# Redesigning a minibinder against Eurybiavirus UvsY

The binder covers a surface of Eurybiavirus UvsY formed mainly by a helix near the C-terminus and the tail that follows it, where aromatic and aliphatic side chains lie among polar ones. All structures and effects described here are computed, not measured.

Target sequence: MNLETLNDMWEKDSQLNDEKLDHDSLAIPKLHAKYLRLYNNFTTLRDQAELDVKRTYRDRWEYYTGKSEKPFPMKLIKTDVAIYLEADQEYQKSVLKAKYLNQMVESIKTILSAINNRSFHIKNAVEFAKFLKGYEI

Starting binder, 84 residues: MSEEDREEFERLRREYQRLRKKLPPGSRFRAIWNEPIENTVTVRLELPDGTVAGEFTFDENEDDLLVKMAKATVELAKRYLESQ

Modelled complex:
């Protein structure tokens, strides 16, 4: 699953039918469970990717400081090591993966917040419909 | 809804019921919920011929939303009757 697929799924799931609000209210626990499962899965993947950033940083640091099996062919002073590490493609790839997964987690969290608010909005719609018809609350 | 808000809502219901009897037969109040595009609701007074006499729009997430919507029905009815 990627951000495009997540957004497409939420766009479909977020639609309300104002003629079937009782049906939409009954669907809320199922929607919550669906996105909570996604949240838990992507939280695990993000946490793993964050650990992989640290491992990749150490592995590339060993490479640039001459402590790996086939080290970087040039001796670097300490300040130059930092420059090479920040530009390292394997390190950058690990950072970008962790950032992407964090964006997925934050997007799903926003969706869960919107689902939590949906029952409140449907309740208000029902109460105002009663107000217009003259029913007592 | 707080006890104060519930009391105000009930007062507004009584006033709304009184005023709506003075509107042309077939006049209609509507609530238009603008999800998912916007998080707003529009309260509108429609005349029997379908023309819009007026409307108010509110943030759907306001704590006192139902009171504000009820006030809108009363205000729209008053504005129409005063304009006649």
């Amino acid at each position: 699953m990627n951000l495009e697929t997540l957004n497409d799924m939420w766009e479909k799931d977020s639609q309300l039918n104002d003629e079937k609000l009782d049906h939409d209210s009954l669907a809320i626990p199922k929607l919550h469970a669906k996105y909570l499962r996604l949240y838990n899965n992507f939280t695990t993947l993000r946490d793993q990717a964050e650990l992989d950033v640290k491992r990749t940083y150490r592995d590339r640091w060993e490479y640039y400081t001459g402590k790996s099996e086939k080290p970087f062919p040039m001796k670097l002073i300490k300040t130059d090591v930092a420059i090479y590490l920040e530009a390292d493609q394997e390190y950058q790839k690990s950072v970008l993966k962790a950032k992407y997964l964090n964006q997925m987690v934050e997007s799903i969290k926003t969706i869960l917040s919107a689902i939590n608010n949906r029952s409140f909005h449907i309740k208000n719609a029902v109460e105002f419909a009663k107000f217009l018809k003259g029913y007592e609350i | 809804m707080s006890e104060e808000d519930r009391e105000e809502f009930e007062r507004l219901r009584r006033e709304y019921q009184r005023l709506r009897k003075k509107l042309p037969p077939g006049s209609r109040f509507r609530a238009i919920w603008n999800e998912p595009i916007e998080n707003t609701v529009t309260v509108r007074l429609e005349l029997p011929d379908g023309t819009v006499a007026g409307e108010f729009t509110f943030d759907e997430n306001e704590d006192d939303l139902l009171v504000k919507m009820a006030k809108a029905t009363v205000e729209l009815a008053k504005r129409y009757l005063e304009s006649q």

At the start, target F128 is surrounded by binder A31 and V43 from the first two strands and by L66, M69 and T73 from helix 2. Target F131 lies between binder helices 1 and 2, and target L132 meets binder Y16, R20 and F29. Binder loop residues E35, E60 and N61 hydrogen-bond to target H121.

## 1. P36A and L65V

Binder P36, in a loop, grazes target S14, while L65 in helix 2 rests against target N124. Replacing them with alanine and valine is predicted to strengthen binding, and the variant becomes the running best.

The A36 backbone now hydrogen-bonds to target W10, and V65 only brushes N124. Binder W33 gains contact with target L16 and H121, and binder L12 with target F131, although binder R13, Y16 and E60 lose hydrogen bonds. Removing proline frees a backbone amide and may let the loop settle closer, but neither change is tested alone.

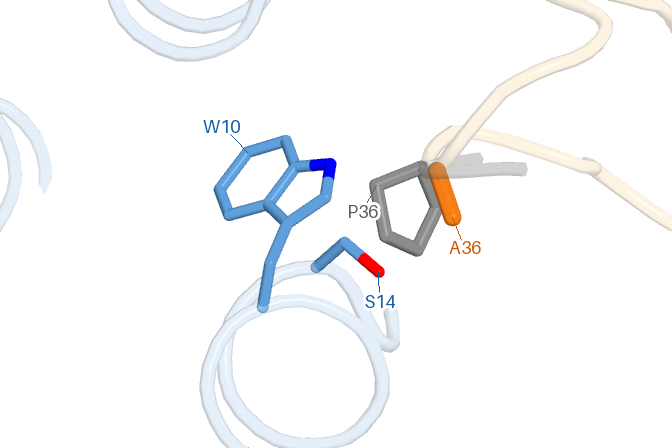
P36A near target W10 and S14, with the old binder laid onto the new pose, the old side chain in gray, the new one in orange and target residues in blue. Dashes in these pictures mark polar contacts in a single prediction; only those that persist from model to model count as bonds in the text.

## 2. L12F, Q17R and L66Y

In binder helix 1, L12 touches target F131 and Q17 touches target G134. L66, in helix 2, lies across target N124, E127 and F128. With all three enlarged, computed binding goes down sharply, and the changes are dropped.

The variant cannot be placed reliably on the target, so its contacts are unknown. A closely fitted surface may lack room for one or more of the bulkier side chains.

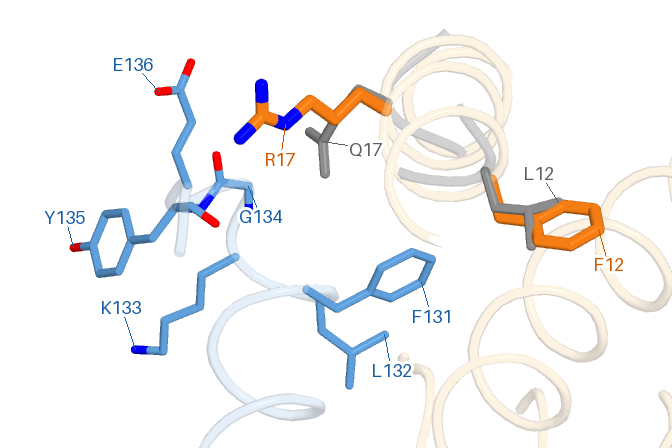
Q17R and L12F, with the variant laid onto the earlier design's pose, beside target residues F131 through E136.

## 3. F9L and E35D

Binder F9 in helix 1 contacts target F131. Loop residue E35 lies against target S14, L16 and H121 and hydrogen-bonds to the histidine. Computed binding holds about level with the smaller side chains, so the running best stays.

L9 meets target I137 instead, while D35 keeps the H121 bond and forms a salt bridge with target R118. Position 35 loses S14 and L16, however, and binder R20 loses its bond to the target L132 backbone. Gains and losses may cancel.

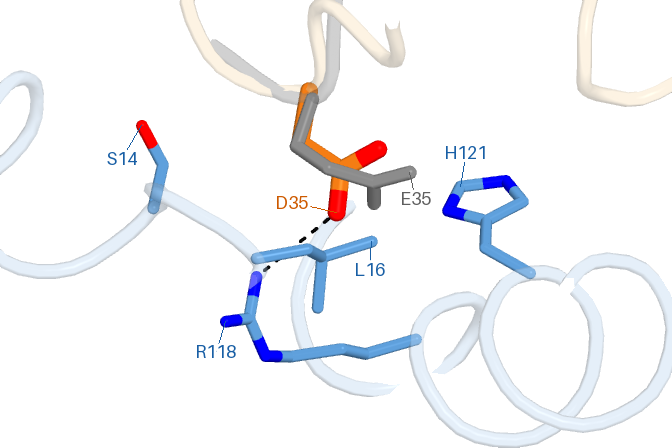
E35D with target S14, L16, R118 and H121.

## 4. R13L

Binder R13, in helix 1, lies against target F131 and E136. Leucine here is predicted to boost binding, and the change is carried forward.

L13 keeps both neighbours and adds target G134. Elsewhere, binder M1 reaches target I137 and binder V65 reaches target F120. The gain belongs to this single change. Arginine makes no salt bridge with E136 despite being near it, so a compact nonpolar side chain probably covers the F131 ring at a lower cost in shed water.

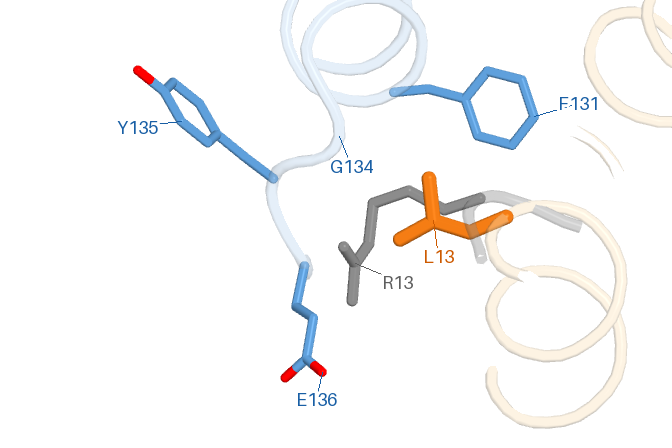
R13L among target F131, G134, Y135 and E136.

## 5. R20K, E60A and D63P

In the running best, R20 of helix 1 has no lasting contact with the target. Binder loop residues E60 and D63 respectively touch target H121 and skim target F120. The three changes leave the predicted stability of the complex much the same and are not kept.

K20 grazes target L132, A60 still meets H121, and P63 stays at the fringe of F120. Binder N39 and T73 pick up target H121 and F128, respectively, without evident benefit. The acidic groups at 60 and 63 appear dispensable.

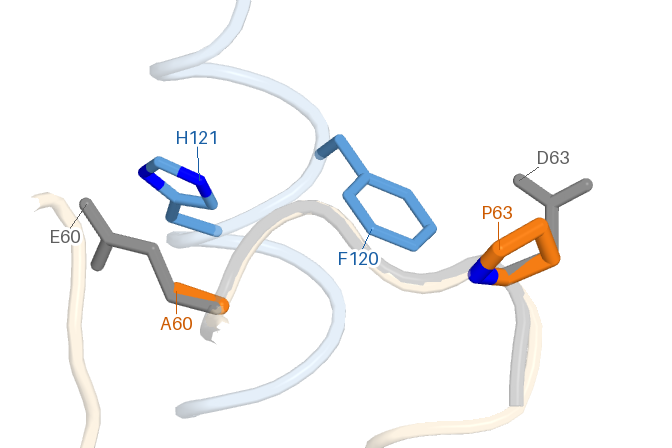
E60A and D63P beside target F120 and H121.

## 6. F29I, E35L and E60A

Binder F29, on strand 1, touches target L132. E35 contacts target S14 and L16, forms a salt bridge with R118 and hydrogen-bonds to H121, which binder E60 also touches. Together the changes are predicted to strengthen binding greatly, and all three enter the running best.

I29 reaches target F128 as well as L132. L35 gives up the polar bonds and rests on target L16 and H121, while A60 only brushes F120 and H121. Binder Q17 gains a hydrogen bond to the target F131 backbone, and binder W33 loses contact with H121.

Fuller enclosure of F128 and a nonpolar partner for target L16 are both plausible reasons. E60A also appears in the neutral variant 5, which points toward the other two changes without separating them.

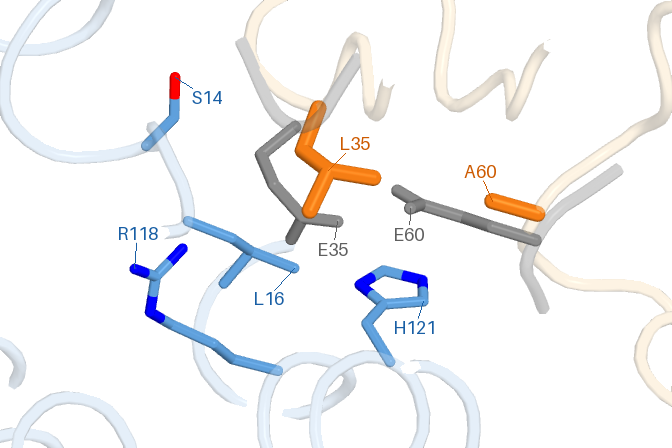
E35L and E60A with target S14, L16, R118 and H121.

## 7. D63P

Binder loop residue D63 makes glancing contact with target F120. With proline in its place, computed binding is essentially unchanged, and the aspartate stays. P63 touches F120 just as lightly, suggesting that neither charge nor backbone rigidity matters much here.

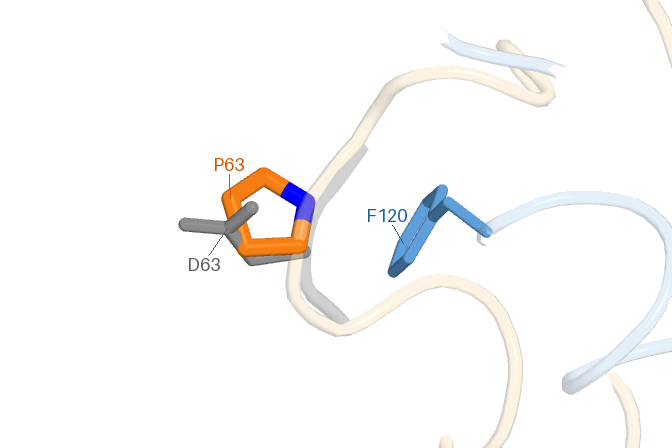
D63P next to target F120.

## 8. S27A

S27 sits in a binder loop without a regular partner on the target. Alanine is predicted neither to boost nor to diminish binding and is not adopted. A27 is equally uninvolved, so the hydroxyl probably adds nothing to the interface.

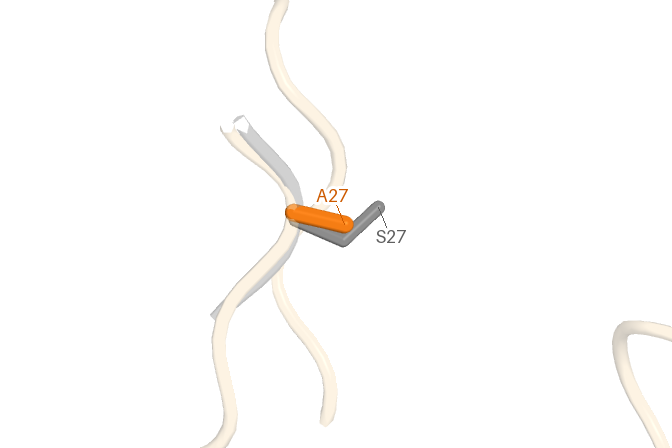
S27A, with no target residue close enough to draw.

## 9. K71R

Binder K71 belongs to helix 2 but does not engage the target. Arginine leaves computed binding about where it was, and the running best stands. R71 preserves the charge and finds no partner either. Binder M1 loses its contact with target I137, which therefore seems to matter little.

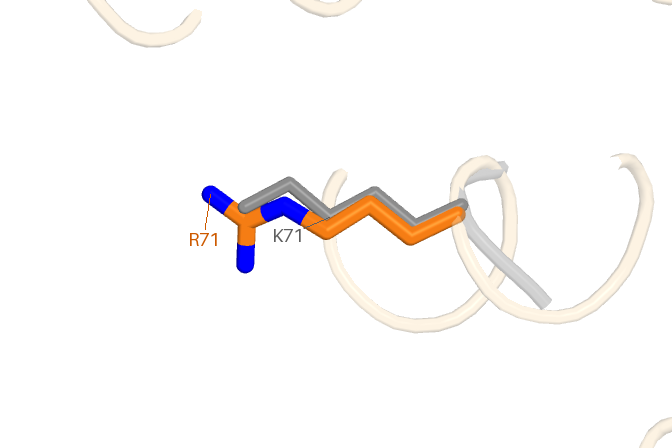
K71R, with no target residue within drawing range.

## 10. R20K, D63P and E82A

Binder R20 hydrogen-bonds to the target L132 backbone in the current running best. D63 skims target F120, and E82 in helix 2 is outside the interface. Predicted binding is about the same after these changes, and none is retained.

K20 makes the same backbone bond, P63 remains peripheral and A82 gains no contact. Lysine can apparently stand in for arginine as the donor.

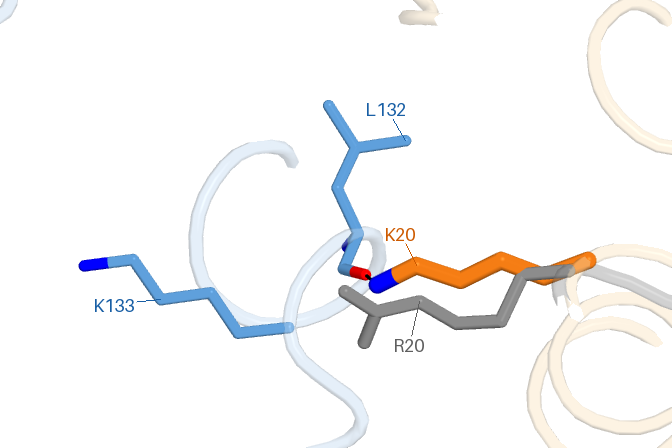
R20K beside target L132 and K133.

## 11. S27A and E62D

Both positions are in binder loops, S27 clear of the target and E62 just brushing target F120. The pair is predicted neither to stabilize nor to destabilize the complex and is set aside. A27 stays clear and D62 still brushes F120, so the length of this acidic side chain seems unimportant.

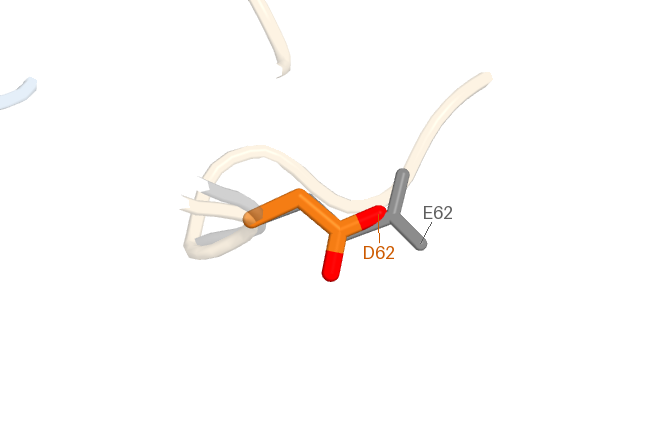
E62D, with no target residue near enough to be shown.

## 12. R20K, N39A and E62D

Binder R20 bonds to the target L132 backbone, N39 on strand 2 grazes target H121, and E62 grazes target F120. Computed binding shows no clear shift, leaving the running best in place.

Each replacement reproduces the contact of its predecessor, which probably accounts for the result. Binder W33 also regains target H121, to no apparent advantage.

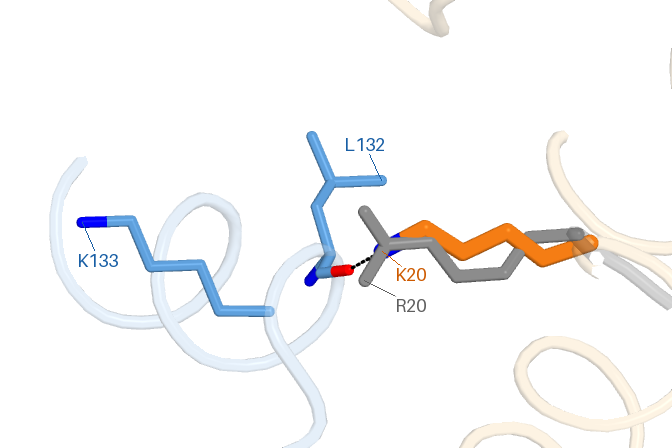
R20K in this variant, with target L132 and K133.

## 13. S27A and D63P

This variant pairs changes at binder S27, which lacks a target partner, and D63, at the edge of target F120. The predicted strength of binding stays level, and the pair is not carried forward. A27 and P63 behave as they do separately, with no sign of cooperation.

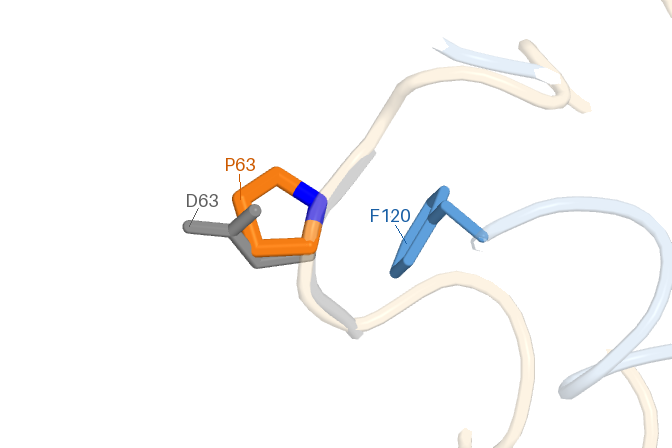
D63P in this variant, near target F120.

## 14. R20T and M69T

Binder R20 donates its hydrogen bond to the target L132 backbone, and M69 in helix 2 lies against target F128. Threonine at both positions is predicted to destabilize the complex severely, so the variant is discarded.

T20 no longer holds L132. T69 still touches F128 and binder T73 joins it, but binder I29 loses that ring. In helix 1, Y16 gains a bond to the L132 backbone, and Q17 moves its bond from the backbone of target F131 to that of G134.

Threonine is probably too short for the reach needed at 20, and too small and polar to replace methionine against an aromatic ring. Either change, or both, could cause the loss.

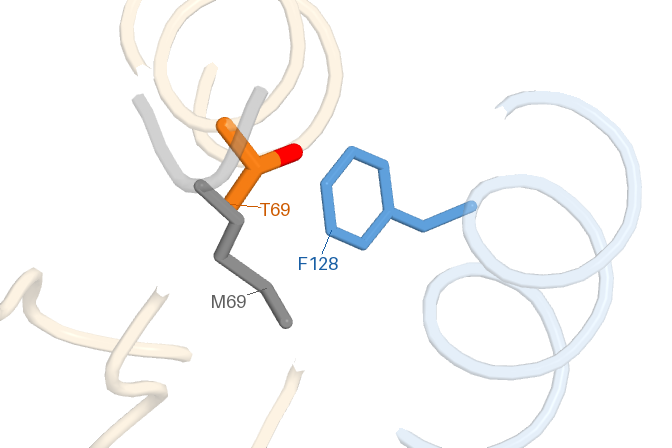
M69T against target F128.

## 15. R20K and D63P

The changes fall on binder R20, bonded to the target L132 backbone, and D63, in light contact with target F120. Computed binding hardly moves, and the running best is unchanged. K20 keeps the bond and P63 the light contact. As in variants 10 and 12, a long, positively charged donor seems sufficient at 20.

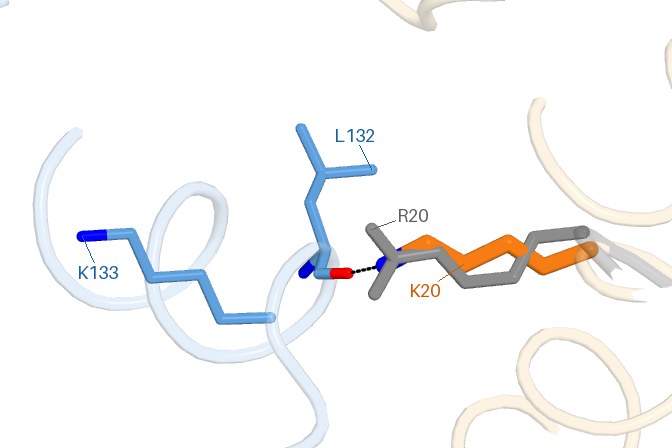
R20K alongside target L132 and K133.

## 16. Y16L, Q17K and L35V

Binder Y16 in helix 1 spans target F131 and L132, while Q17 bonds to the F131 backbone and touches target G134. Binder L35 rests on target L16 and H121. The combination is predicted to diminish binding and is dropped.

The binder's new leucine at 16 keeps F131 but not L132, and K17 keeps G134 but not the hydrogen bond. V35 retains both partners. Binder I29 loses target F128, and binder A36 shifts its packing from target E11 to W10. A looser hold by helix 1 is a likely cause, though the smaller valine may contribute.

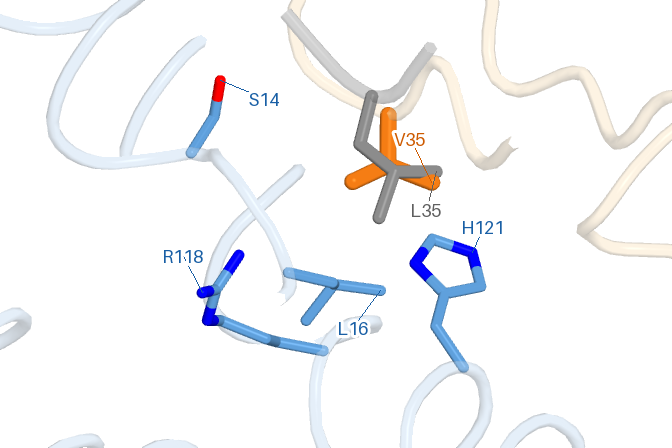
L35V with target S14, L16, R118 and H121.

## 17. K68L and K71R

Neither of these lysines in binder helix 2 has a persistent contact with the target. Replacing them has no appreciable effect on computed binding, and both lysines stay. L68 and R71 also remain outside the interface, which probably explains the tolerance.

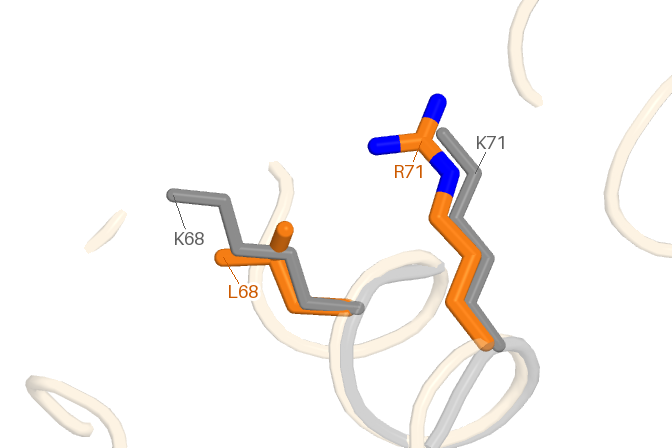
K68L and K71R, with no target residue close enough to appear.

## 18. I29M, A60L and M69I

Binder I29 bridges target F128 and L132, A60 skims target F120 and H121, and M69 contacts F128. These changes are predicted to weaken binding, and the running best is kept.

M29 holds only L132, while I69 still meets F128. L60 settles against H121, and binder N61 loses its hydrogen bond to that histidine. Binder A36 adds contact with target W10. A poorer fit around F128 or crowding at H121 could be responsible, but the changes are not separated.

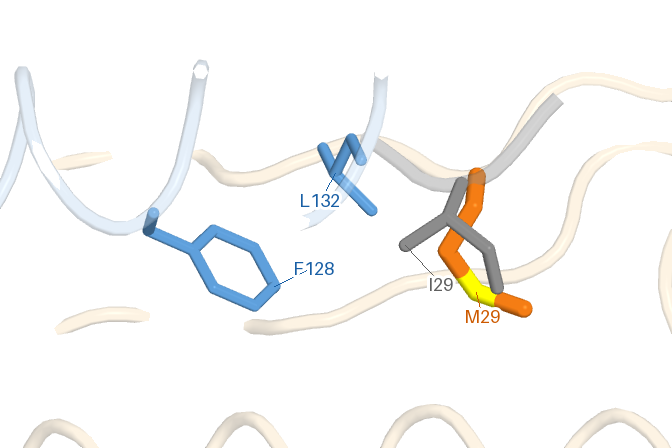
I29M beside target F128 and L132.

## The best design and what the target wants

The best design overall is variant 6, which carries R13L, F29I, E35L, P36A, E60A and L65V. It is predicted to bind far more strongly than the starting design, and its interface is modelled with confidence.

Final sequence: MSEEDREEFERLLREYQRLRKKLPPGSRIRAIWNLAIENTVTVRLELPDGTVAGEFTFDANEDDVLVKMAKATVELAKRYLESQ

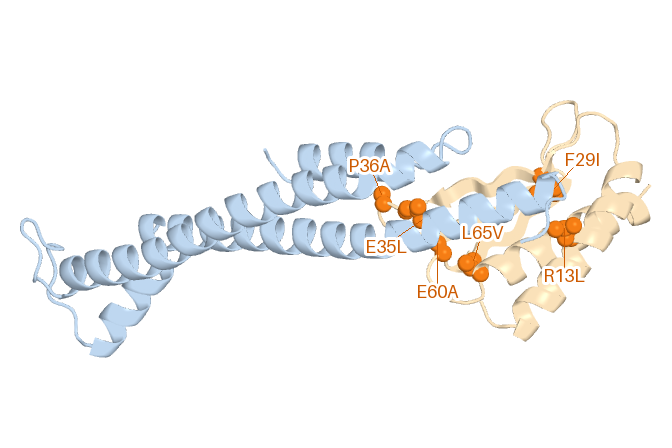
The whole final complex, with the target in pale blue, the binder in pale orange and side chains that differ from the start as orange spheres.

The predictions favor close, mostly nonpolar cover for target F128, F131 and L132. Binder I29, A31, V43, L66 and M69 enclose F128, while F9, L12, L13, Y16, A70 and T73 surround F131. Leucine over arginine at 13 is the only gain traced to a single change. Isoleucine at 29 also looks valuable, since its contact with F128 appears in variant 6 and disappears in variants 14, 16 and 18.

Near target W10, L16 and H121, the favored designs keep binder W33 and carry leucine at 35 and alanine at 36. Hydrogen bonds complete the interface, from binder Q17 and a long donor at 20 (arginine or lysine) to the target backbone, and from binder N61 to target H121. Binder positions 27, 39, 62, 63, 68, 71 and 82 tolerate the changes tried but offer no predicted gain.

The predictions disfavor added bulk at binder 12, 17 and 66 together, threonine at both 20 and 69, and combinations that loosen the hold of Y16 and Q17 or draw position 29 away from target F128. Each of these cautions rests on changes made as a group.